Reading a protein interface one variant at a time: a minibinder for RNA 2',3'-cyclic phosphodiesterase

The target is RNA 2',3'-cyclic phosphodiesterase from Coxiella burnetii, and its sequence is: MKKIHSRIRTFIAVPLFPAERDQLQTAIKPLIKQWTHLRWLPPENWHLTLRFLGDVTPEALEILRQATAKEAKETIKFKININKIDTFPPEKLRLLVAYIERQEHLSQLFFNLDQAAEKAGLAREERLFLPHITLAKSRRPIRHFDPLDCDLSIHAEELVIFESRPTNDGSQYVPLYKFQFSLH
The binder is a 64-residue minibinder, and its starting sequence is: MTIKEELEFEFDDLLFDHDIDEENPYSAETLSIVKEINYLLNSDDEKVIEDVREKLKELKEMLQ

Computed backbone of the complex, before any changes:
Amino acid sequence: MKKIHSRIRTFIAVPLFPAERDQLQTAIKPLIKQWTHLRWLPPENWHLTLRFLGDVTPEALEILRQATAKEAKETIKFKININKIDTFPPEKLRLLVAYIERQEHLSQLFFNLDQAAEKAGLAREERLFLPHITLAKSRRPIRHFDPLDCDLSIHAEELVIFESRPTNDGSQYVPLYKFQFSLH
Amino acid sequence: MTIKEELEFEFDDLLFDHDIDEENPYSAETLSIVKEINYLLNSDDEKVIEDVREKLKELKEMLQ
């Protein structure tokens, strides 16, 4: 990976606070024990992705940094709710995720960040926004998973632009820029 | 196991070993190839086998 220095694999996300990671980990502990063959993401890697950016040039990243800062400043912090653990996406079933209830602030952030990405030269996102937190990845489709209903609150208080660094054991996420939402 | 099934396993292994999925691809080029392979593998046309092989080779070279 050191030999591809011009490529910065990036995404924009809402991170979880440590207490929220602990609550989610407790809720899924039985699943972790049952589904031992999955690659479970470490709790510090859990996040709600708003926009995958891919490999971006320094110029595009600067445009996106400024746009993300503006979006955060214009967003009053809010709560989101995790209501279900289930497989994702419907056609592939290779991810186990925590689904997030629809919420206007998230939809607006998704739309605005996608517009900013297009202005920076990225393709528009054509897929339906289905907010979720990836918990585990599977080599093969996950079959016969019984959805787990839950009711967990997450505080959305910042946007972070992350670098994703591939490793032999999965990905490491390094925060590049952090932008706090407004209080009022 | 059919040739198509073998290619599907190879594709799945490649994605898993490099921690790639359609929601978090390596790059825009990688995303395009991954989507194309998925499209070809969902086809009922057995003639797509060579197209899948060519795209898998291309994907492997991009990920090295």

The target site combines strands and loops. It is rich in positive charge, with Arg9, Arg39, Lys92, Arg94, Arg127, Lys137, Arg139 and Arg140. Among these lie greasy patches (Phe52, Phe88, Pro89, Leu95, Pro141), polar residues such as His132, Thr134 and Ser171, and one acid, Asp55.

The starting binder meets this site with its first helix and the loop that follows. On the helix, Phe9 rests against target Arg140, Asp12 pairs with Arg94, Asp13 with Arg139 and Arg140, and Asp17 with Arg139. Phe16 covers Arg39, Lys137, Ser138 and Arg139. In the loop, Asp19 forms salt bridges with Arg39 and Lys137 and hydrogen bonds with Ser171, while Asp21 pairs with Lys137.

Every structure here is a model, and every effect on binding is a forecast from such models, not a measurement. Whether any of these designs binds in reality is unknown. Each variant is built on the reference, meaning the best design so far, and replaces it only if it is predicted to do better.

The first variant carries p.Phe9Met, p.Phe16Trp and p.His18Tyr, all on helix 1. It is a poorer predicted binder than the starting design, which stays the reference. Met9 keeps only a slight contact with target Arg140, where Phe9 lay firmly against it. Trp16 still covers the same four target residues, but the hydrogen bond from the backbone at position 16 to Arg39 is gone. Residue 18 has no steady contact either way. One likely factor is that methionine lacks the flat aromatic ring of phenylalanine.

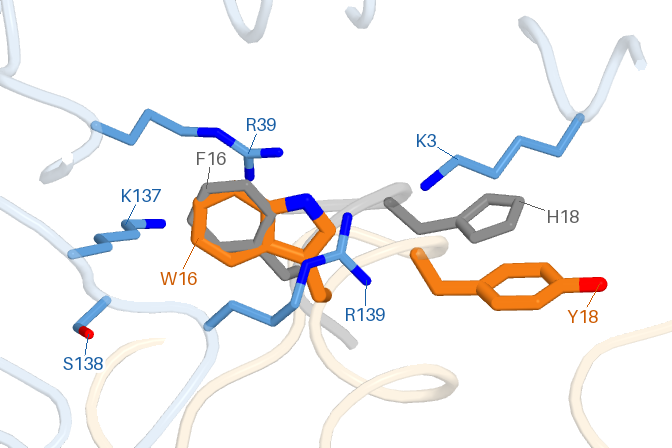
Close-up of p.Phe16Trp and p.His18Tyr, with the old side chains in gray, the new ones in orange and target residues including Arg39, Lys137, Ser138 and Arg139 in blue. Each close-up shows one of several predicted models, with close polar atoms joined by dashes; the text follows the consensus of the predictions, so the two can differ.

The next variant carries p.Glu22Gln and p.Pro25Lys, both in the loop. It is much less likely to bind, by the model, and the reference is unchanged. In the reference, the backbone of residue 22 hydrogen-bonds to target Arg127, and Pro25 rests against Phe52. The variant has no reliably predicted placement, so its new contacts cannot be read. Both replacements make the binder less negative, which probably suits this basic site poorly.

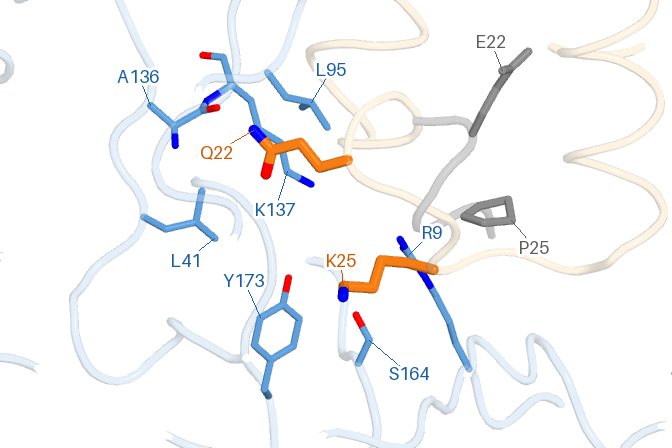
Close-up of p.Glu22Gln and p.Pro25Lys, with the variant laid onto the earlier design's pose and target residues including Arg9, Leu95 and Lys137 shown.

The third variant combines p.Phe9Glu, p.Asp13Lys and p.Glu22Trp. It is expected to be a weaker binder, so the reference stands. Trp22 gains contact with target Pro89 and Lys92 and keeps the backbone hydrogen bond to Arg127. On the helix, Glu9 touches Arg139 and Arg140 only lightly, Lys13 loses both salt bridges, and the neighboring Asp17 loses its own to Arg139. A plausible reason is repulsion, since Lys13 sets a positive charge beside arginines.

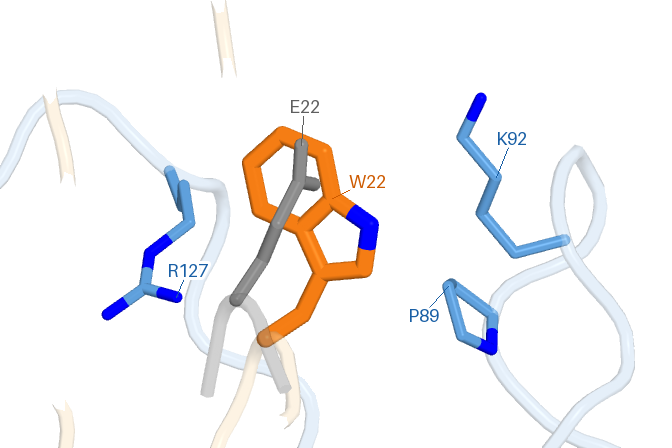
Close-up of p.Glu22Trp with target residues Pro89, Lys92 and Arg127.

Next come p.Asp13Val and p.Pro25Val. Computed binding goes down, and the reference remains. Val13 still lies against target Arg139 but, having no charge, cannot form the salt bridges to Arg139 and Arg140, which may account for part of the loss. Val25 leaves Phe52 for Arg9. The whole pose shifts: binder Asp12 gains packing against Arg94, while Asp19 loses contact with Gly170 and its hydrogen bond to the backbone of Ser171.

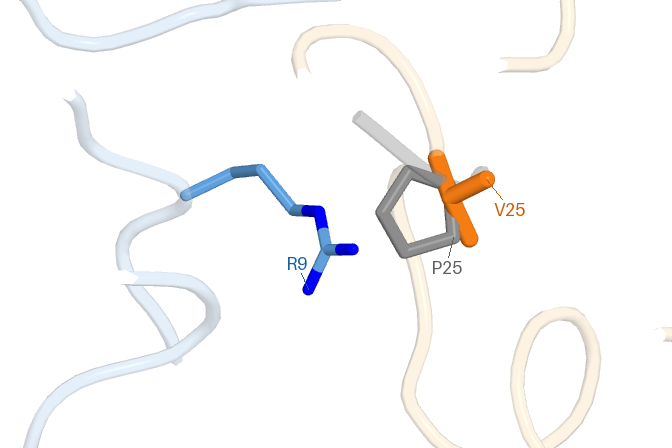
Close-up of p.Pro25Val with target residue Arg9, with the old binder laid onto the new pose.

The following variant pairs p.Phe16Leu with p.Tyr26Met. It is a far poorer predicted binder, and the reference is kept. Phe16 spans target Arg39, Lys137, Ser138 and Arg139, and Tyr26 sits against Arg9 and Pro166. With both replaced, the model gives no trustworthy placement. Both replacements remove an aromatic ring, which may cost contact with the arginines, though the pair cannot say which matters more.

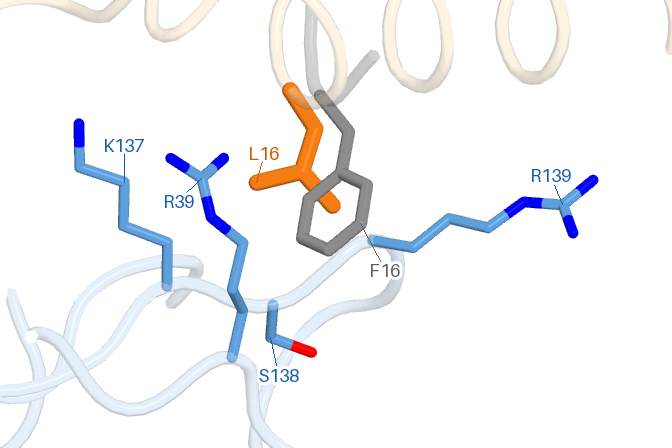
Close-up of p.Phe16Leu with target residues Arg39, Lys137, Ser138 and Arg139.

Now the loop receives p.Asp19Glu and p.Ser27Leu. This variant is less likely to bind, by the model, and does not become the reference. Glu19 keeps its salt bridge with target Arg39 and its hydrogen bonds to Ser171, but loses the one with Lys137. Leu27 moves from Asp55 to Ile4, and binder Glu23 gains contact with Leu95 as the pose shifts. Glutamate has the same charge as aspartate but is longer, and that extra length may fit poorly here.

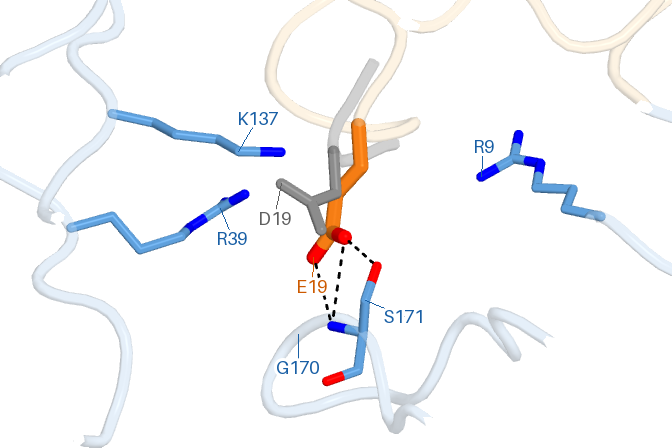
Close-up of p.Asp19Glu with target residues including Arg39, Lys137, Gly170 and Ser171.

The next variant carries p.Glu8Gln and p.Asp12Tyr on helix 1. It is a better predicted binder, and with both replacements it becomes the new reference. Glu8 only grazed target Arg94, and Gln8 has no steady contact. Asp12 held a salt bridge with Arg94; Tyr12 gives that up and lies against both Arg94 and Pro141. An aromatic ring can stack well on arginine and proline, which probably favors the tyrosine, although the two replacements are not tested apart.

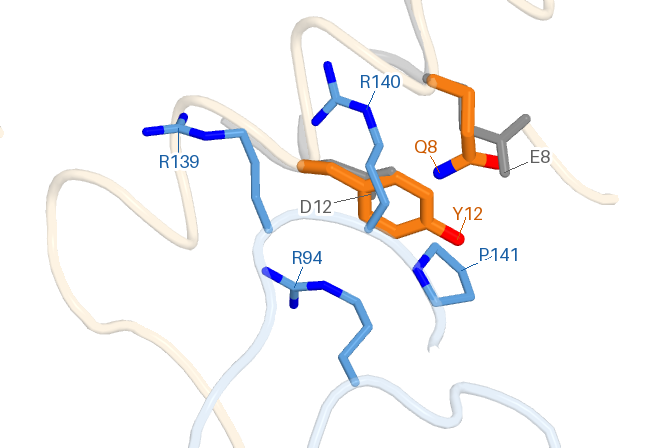
Close-up of p.Glu8Gln and p.Asp12Tyr with target residues Arg94, Arg139, Arg140 and Pro141.

On this new reference, a variant tries p.Phe16Asp, p.Glu22Leu and p.Tyr26Arg. Computed binding goes down sharply, and the reference holds. In the reference, Phe16 keeps its broad contact, Glu22 now pairs with target Lys92 and rests on Arg127, and Tyr26 lies against Arg9. No dependable placement emerges for the variant. Leucine cannot keep the charge pairing with Lys92, which is one likely cost among the three.

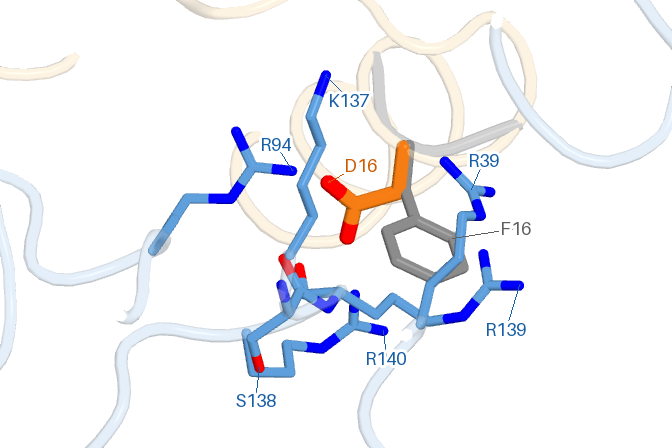
Close-up of p.Phe16Asp, with the variant laid onto the earlier design's pose and target residues including Arg39, Lys137, Ser138 and Arg139 shown.

Then come p.Phe9Leu on helix 1 and p.Asp51Glu on helix 3. Computed binding is essentially level, and the reference is retained. Leu9 still packs against target Arg140, and residue 51 has no steady contact before or after. Leucine is greasy like phenylalanine, which may be enough at this spot.

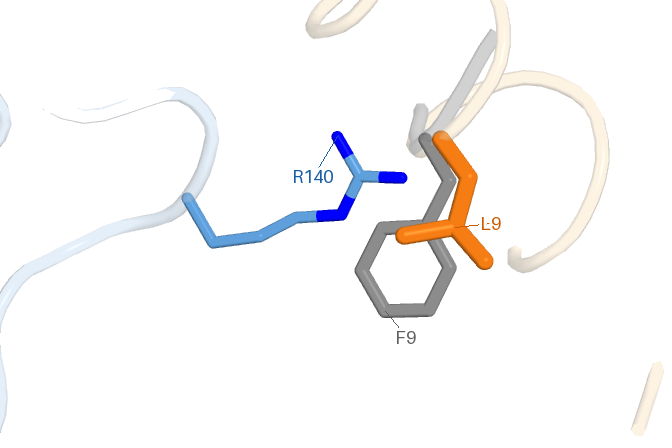
Close-up of p.Phe9Leu with target residue Arg140.

Another variant brings p.Phe16Tyr, p.Asp19Trp and p.Glu22Trp. It is expected to be a much weaker binder, so nothing is carried forward. Asp19 holds salt bridges with target Arg39 and Lys137 and hydrogen bonds with Ser171, and Glu22 pairs with Lys92. The variant's own placement is unreliable. Tryptophan has no charge, so two acidic anchors disappear at once, a probable reason for the drop.

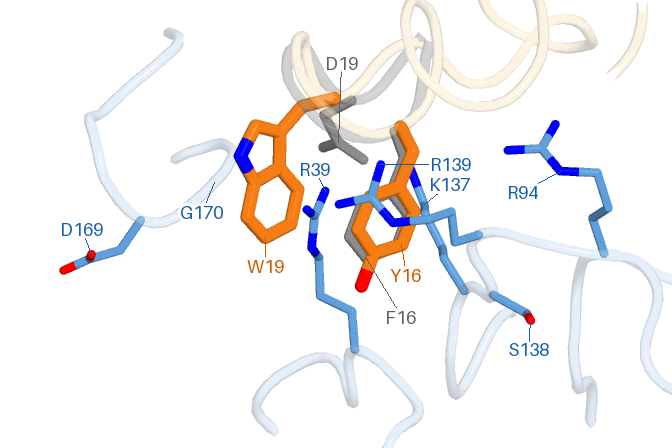
Close-up of p.Phe16Tyr and p.Asp19Trp with target residues including Arg39, Lys137, Ser138, Arg139 and Gly170.

The next set is p.Glu23Arg, p.Tyr26Phe and p.Leu31Phe. By the model it is neither more nor less likely to bind, and the reference stays. Glu23 hydrogen-bonds to target His132 and touches Thr134; Arg23 moves to Phe88 and Arg127, with a backbone hydrogen bond to the latter. Phe26 sits on Arg9 as Tyr26 did, Phe31 just grazes Arg127, and binder Asn24 gains contact with Phe52. The gains and losses may simply offset one another.

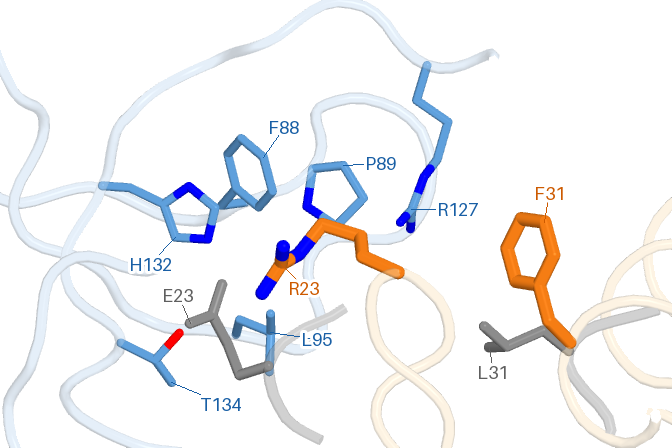
Close-up of p.Glu23Arg and p.Leu31Phe, with the old binder laid onto the new pose and target residues including Phe88, Arg127, His132 and Thr134 shown.

Three conservative changes follow: p.Asp17Glu, p.Asp19Glu and p.Asn24Asp. The variant is a poorer predicted binder, and the reference is untouched. Glu17 keeps the salt bridge with target Arg139. Glu19 still touches Arg39 and Gly170 but loses its salt bridges and its hydrogen bonds to Ser171. Asp24 gives up hydrogen bonds to Ser164 and Ser171 and rests on Phe52 instead. As before, the longer acid at position 19 may be a poor fit.

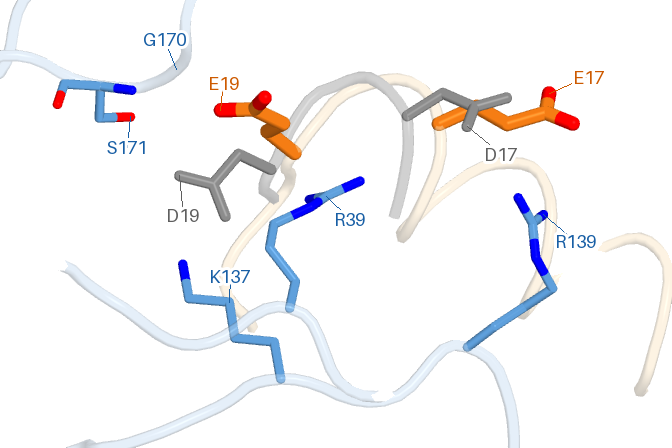
Close-up of p.Asp17Glu and p.Asp19Glu with target residues Arg39, Lys137, Arg139, Gly170 and Ser171.

Next are p.Ile20Leu, p.Asn24Arg and p.Ser27Tyr, all in the loop. The variant is far less likely to bind, by the model, and is set aside. Ile20 has no steady contact, Asn24 hydrogen-bonds to target Ser164 and Ser171, and Ser27 only brushes Asp55. No credible placement is found for the replacements. Arg24 adds positive charge to a largely positive site, which may contribute.

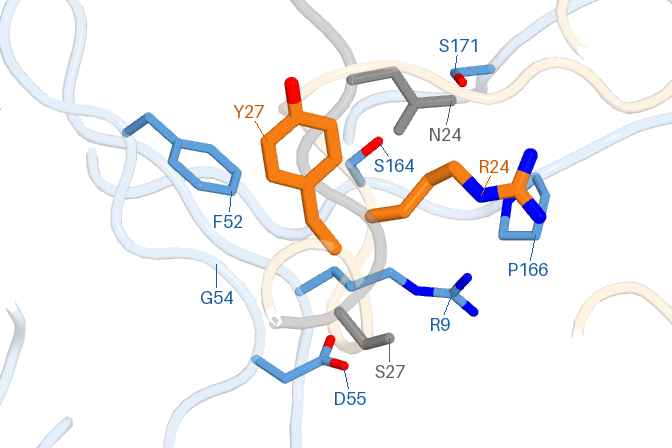
Close-up of p.Asn24Arg and p.Ser27Tyr, with the variant laid onto the earlier design's pose and target residues including Phe52, Asp55, Ser164 and Ser171 shown.

A further variant carries p.Asp13Arg, p.Phe16Thr and p.Tyr26Ser. Computed binding goes down by a wide margin, and the reference persists. Lost from view are the salt bridges of Asp13 with target Arg139 and Arg140, the broad cover of Phe16, and the contact of Tyr26 with Arg9; the model cannot place the variant reliably. Arg13 would put like charges together, a likely part of the problem.

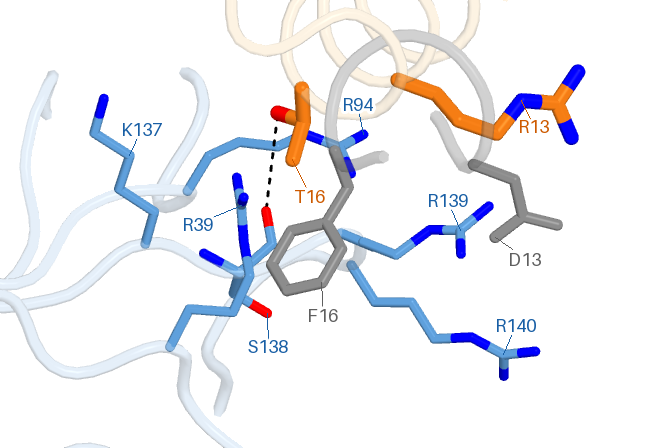
Close-up of p.Asp13Arg and p.Phe16Thr with target residues including Arg39, Lys137, Ser138, Arg139 and Arg140.

Now the loop takes p.Glu22Asp, p.Glu23Asp and p.Tyr26Gly. The variant is a far better predicted binder, and all three replacements pass into the new reference. Asp22 keeps the salt bridge with target Lys92, reaches Pro89 and adds a backbone hydrogen bond to Arg127. Asp23 hydrogen-bonds to both His132 and Thr134 and lies against Leu95. Gly26 keeps only faint contact with Arg9 and Phe52, and Asp19 loses its hydrogen bond to the backbone of Ser171. The shorter acids may fit better while keeping their charge, but the trio does not show which replacement matters most.

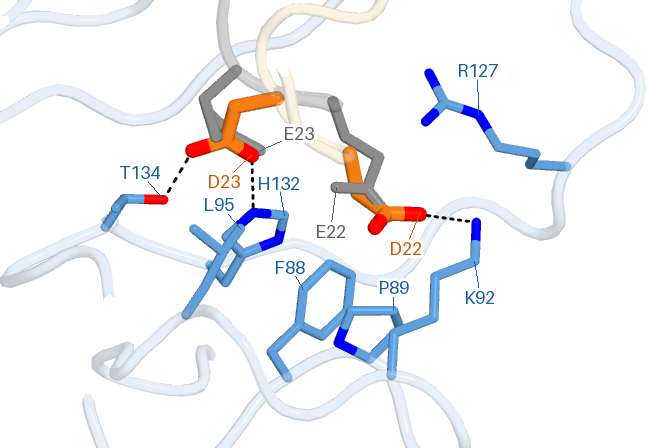
Close-up of p.Glu22Asp and p.Glu23Asp with target residues including Pro89, Lys92, Leu95, Arg127, His132 and Thr134.

Against this reference, a variant tries p.Asp13Pro and p.Ser27Asp. It is expected to be a much weaker binder, and the reference is kept. Pro13 still touches target Arg139 but loses the salt bridges to Arg139 and Arg140. Asp27 sits close to Asp55, where two negative charges probably repel. The backbone of binder Ile20 gains a hydrogen bond to Arg94, which does not make up the difference.

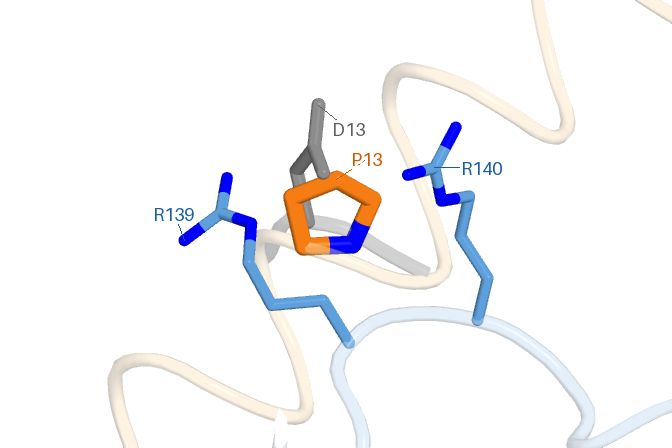
Close-up of p.Asp13Pro with target residues Arg139 and Arg140.

The next variant combines p.Phe9Glu, p.Tyr12Asp and p.Asp23Glu, with position 12 returning to its starting residue. It is a far poorer predicted binder, and the reference does not change. Glu9 gains a salt bridge with target Arg140, and Asp12 regains one with Arg94 but loses Pro141. Glu23 gives up Leu95 and His132, bonding instead to His47 and Thr49 while keeping Thr134. Binder Asp19 also loses packing against Lys137. Extra charge pairs apparently do not repay the lost packing.

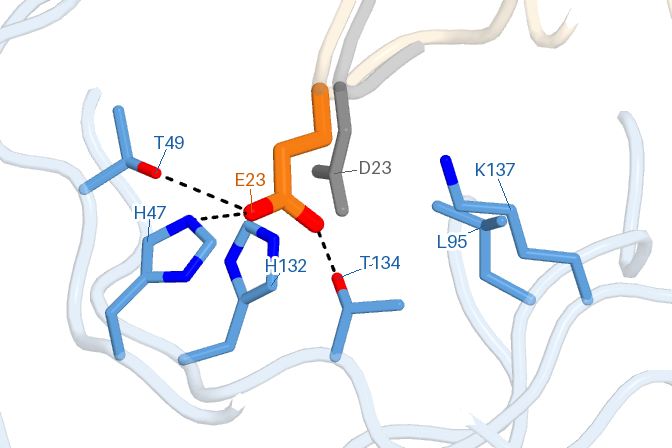
Close-up of p.Asp23Glu with target residues including His47, Thr49, Leu95, His132 and Thr134.

The last variant carries p.Phe9Tyr and p.Asp21Glu. It is less likely to bind, by the model, so the reference stands. Tyr9 still lies against target Arg140, and Glu21 keeps both its salt bridge with Lys137 and its contact with Leu95. Asp19 regains a hydrogen bond to the backbone of Ser171, but Asp22 loses Pro89 and Asp23 loses its bond to Thr134. These small shifts explain the result only in part.

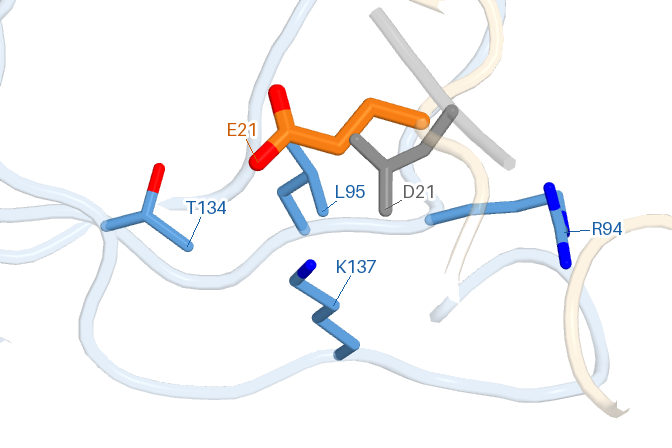
Close-up of p.Asp21Glu with target residues Arg94, Leu95, Thr134 and Lys137.

The best design is therefore the reference carrying p.Glu8Gln, p.Asp12Tyr, p.Glu22Asp, p.Glu23Asp and p.Tyr26Gly, a far better predicted binder than the starting design. Its sequence is: MTIKEELQFEFYDLLFDHDIDDDNPGSAETLSIVKEINYLLNSDDEKVIEDVREKLKELKEMLQ

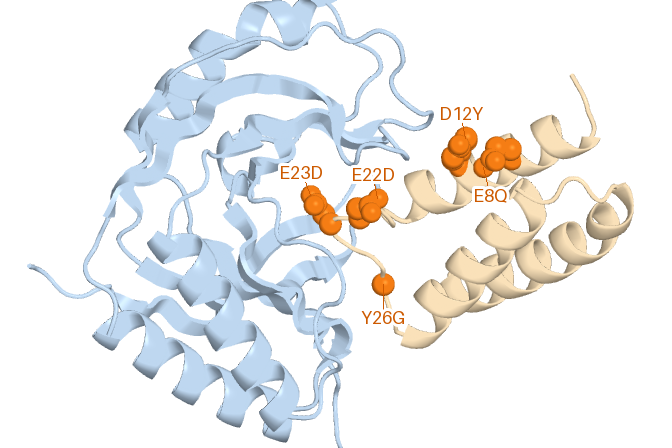
The whole final complex, with the target in pale blue, the binder in pale orange and the side chains that differ from the start as orange spheres.

What does this target want from a binder? The predictions favor short acids facing its basic residues. Asp13 answers Arg139 and Arg140, and each variant that replaces it with lysine, valine, arginine or proline does worse. Asp19 answers Arg39 and Lys137, and glutamate or tryptophan there appears only in weaker variants. Asp21 and Asp22 pair with Lys137 and Lys92, while Asp23 bonds to His132 and Thr134. Asp17 pairs with Arg139, but its one replacement, glutamate, kept that contact, so its preference is open.

The predictions also favor aromatic packing between those charges. Phe16 looks central: tryptophan, leucine, aspartate, tyrosine and threonine all come with losses, though never alone. Tyr12 seems to suit Arg94 and Pro141 better than aspartate does. Position 9 wants a greasy residue against Arg140, and leucine appears to serve about as well as phenylalanine. In the loop, Pro25 beside Phe52 and the small Gly26 belong to the best design, but neither is tested alone.

What the predictions advise against is positive charge facing the arginines, another acid beside Asp55, and longer acids where aspartate already fits. Because every variant joins two or more replacements, these are leanings for single positions, best checked one replacement at a time.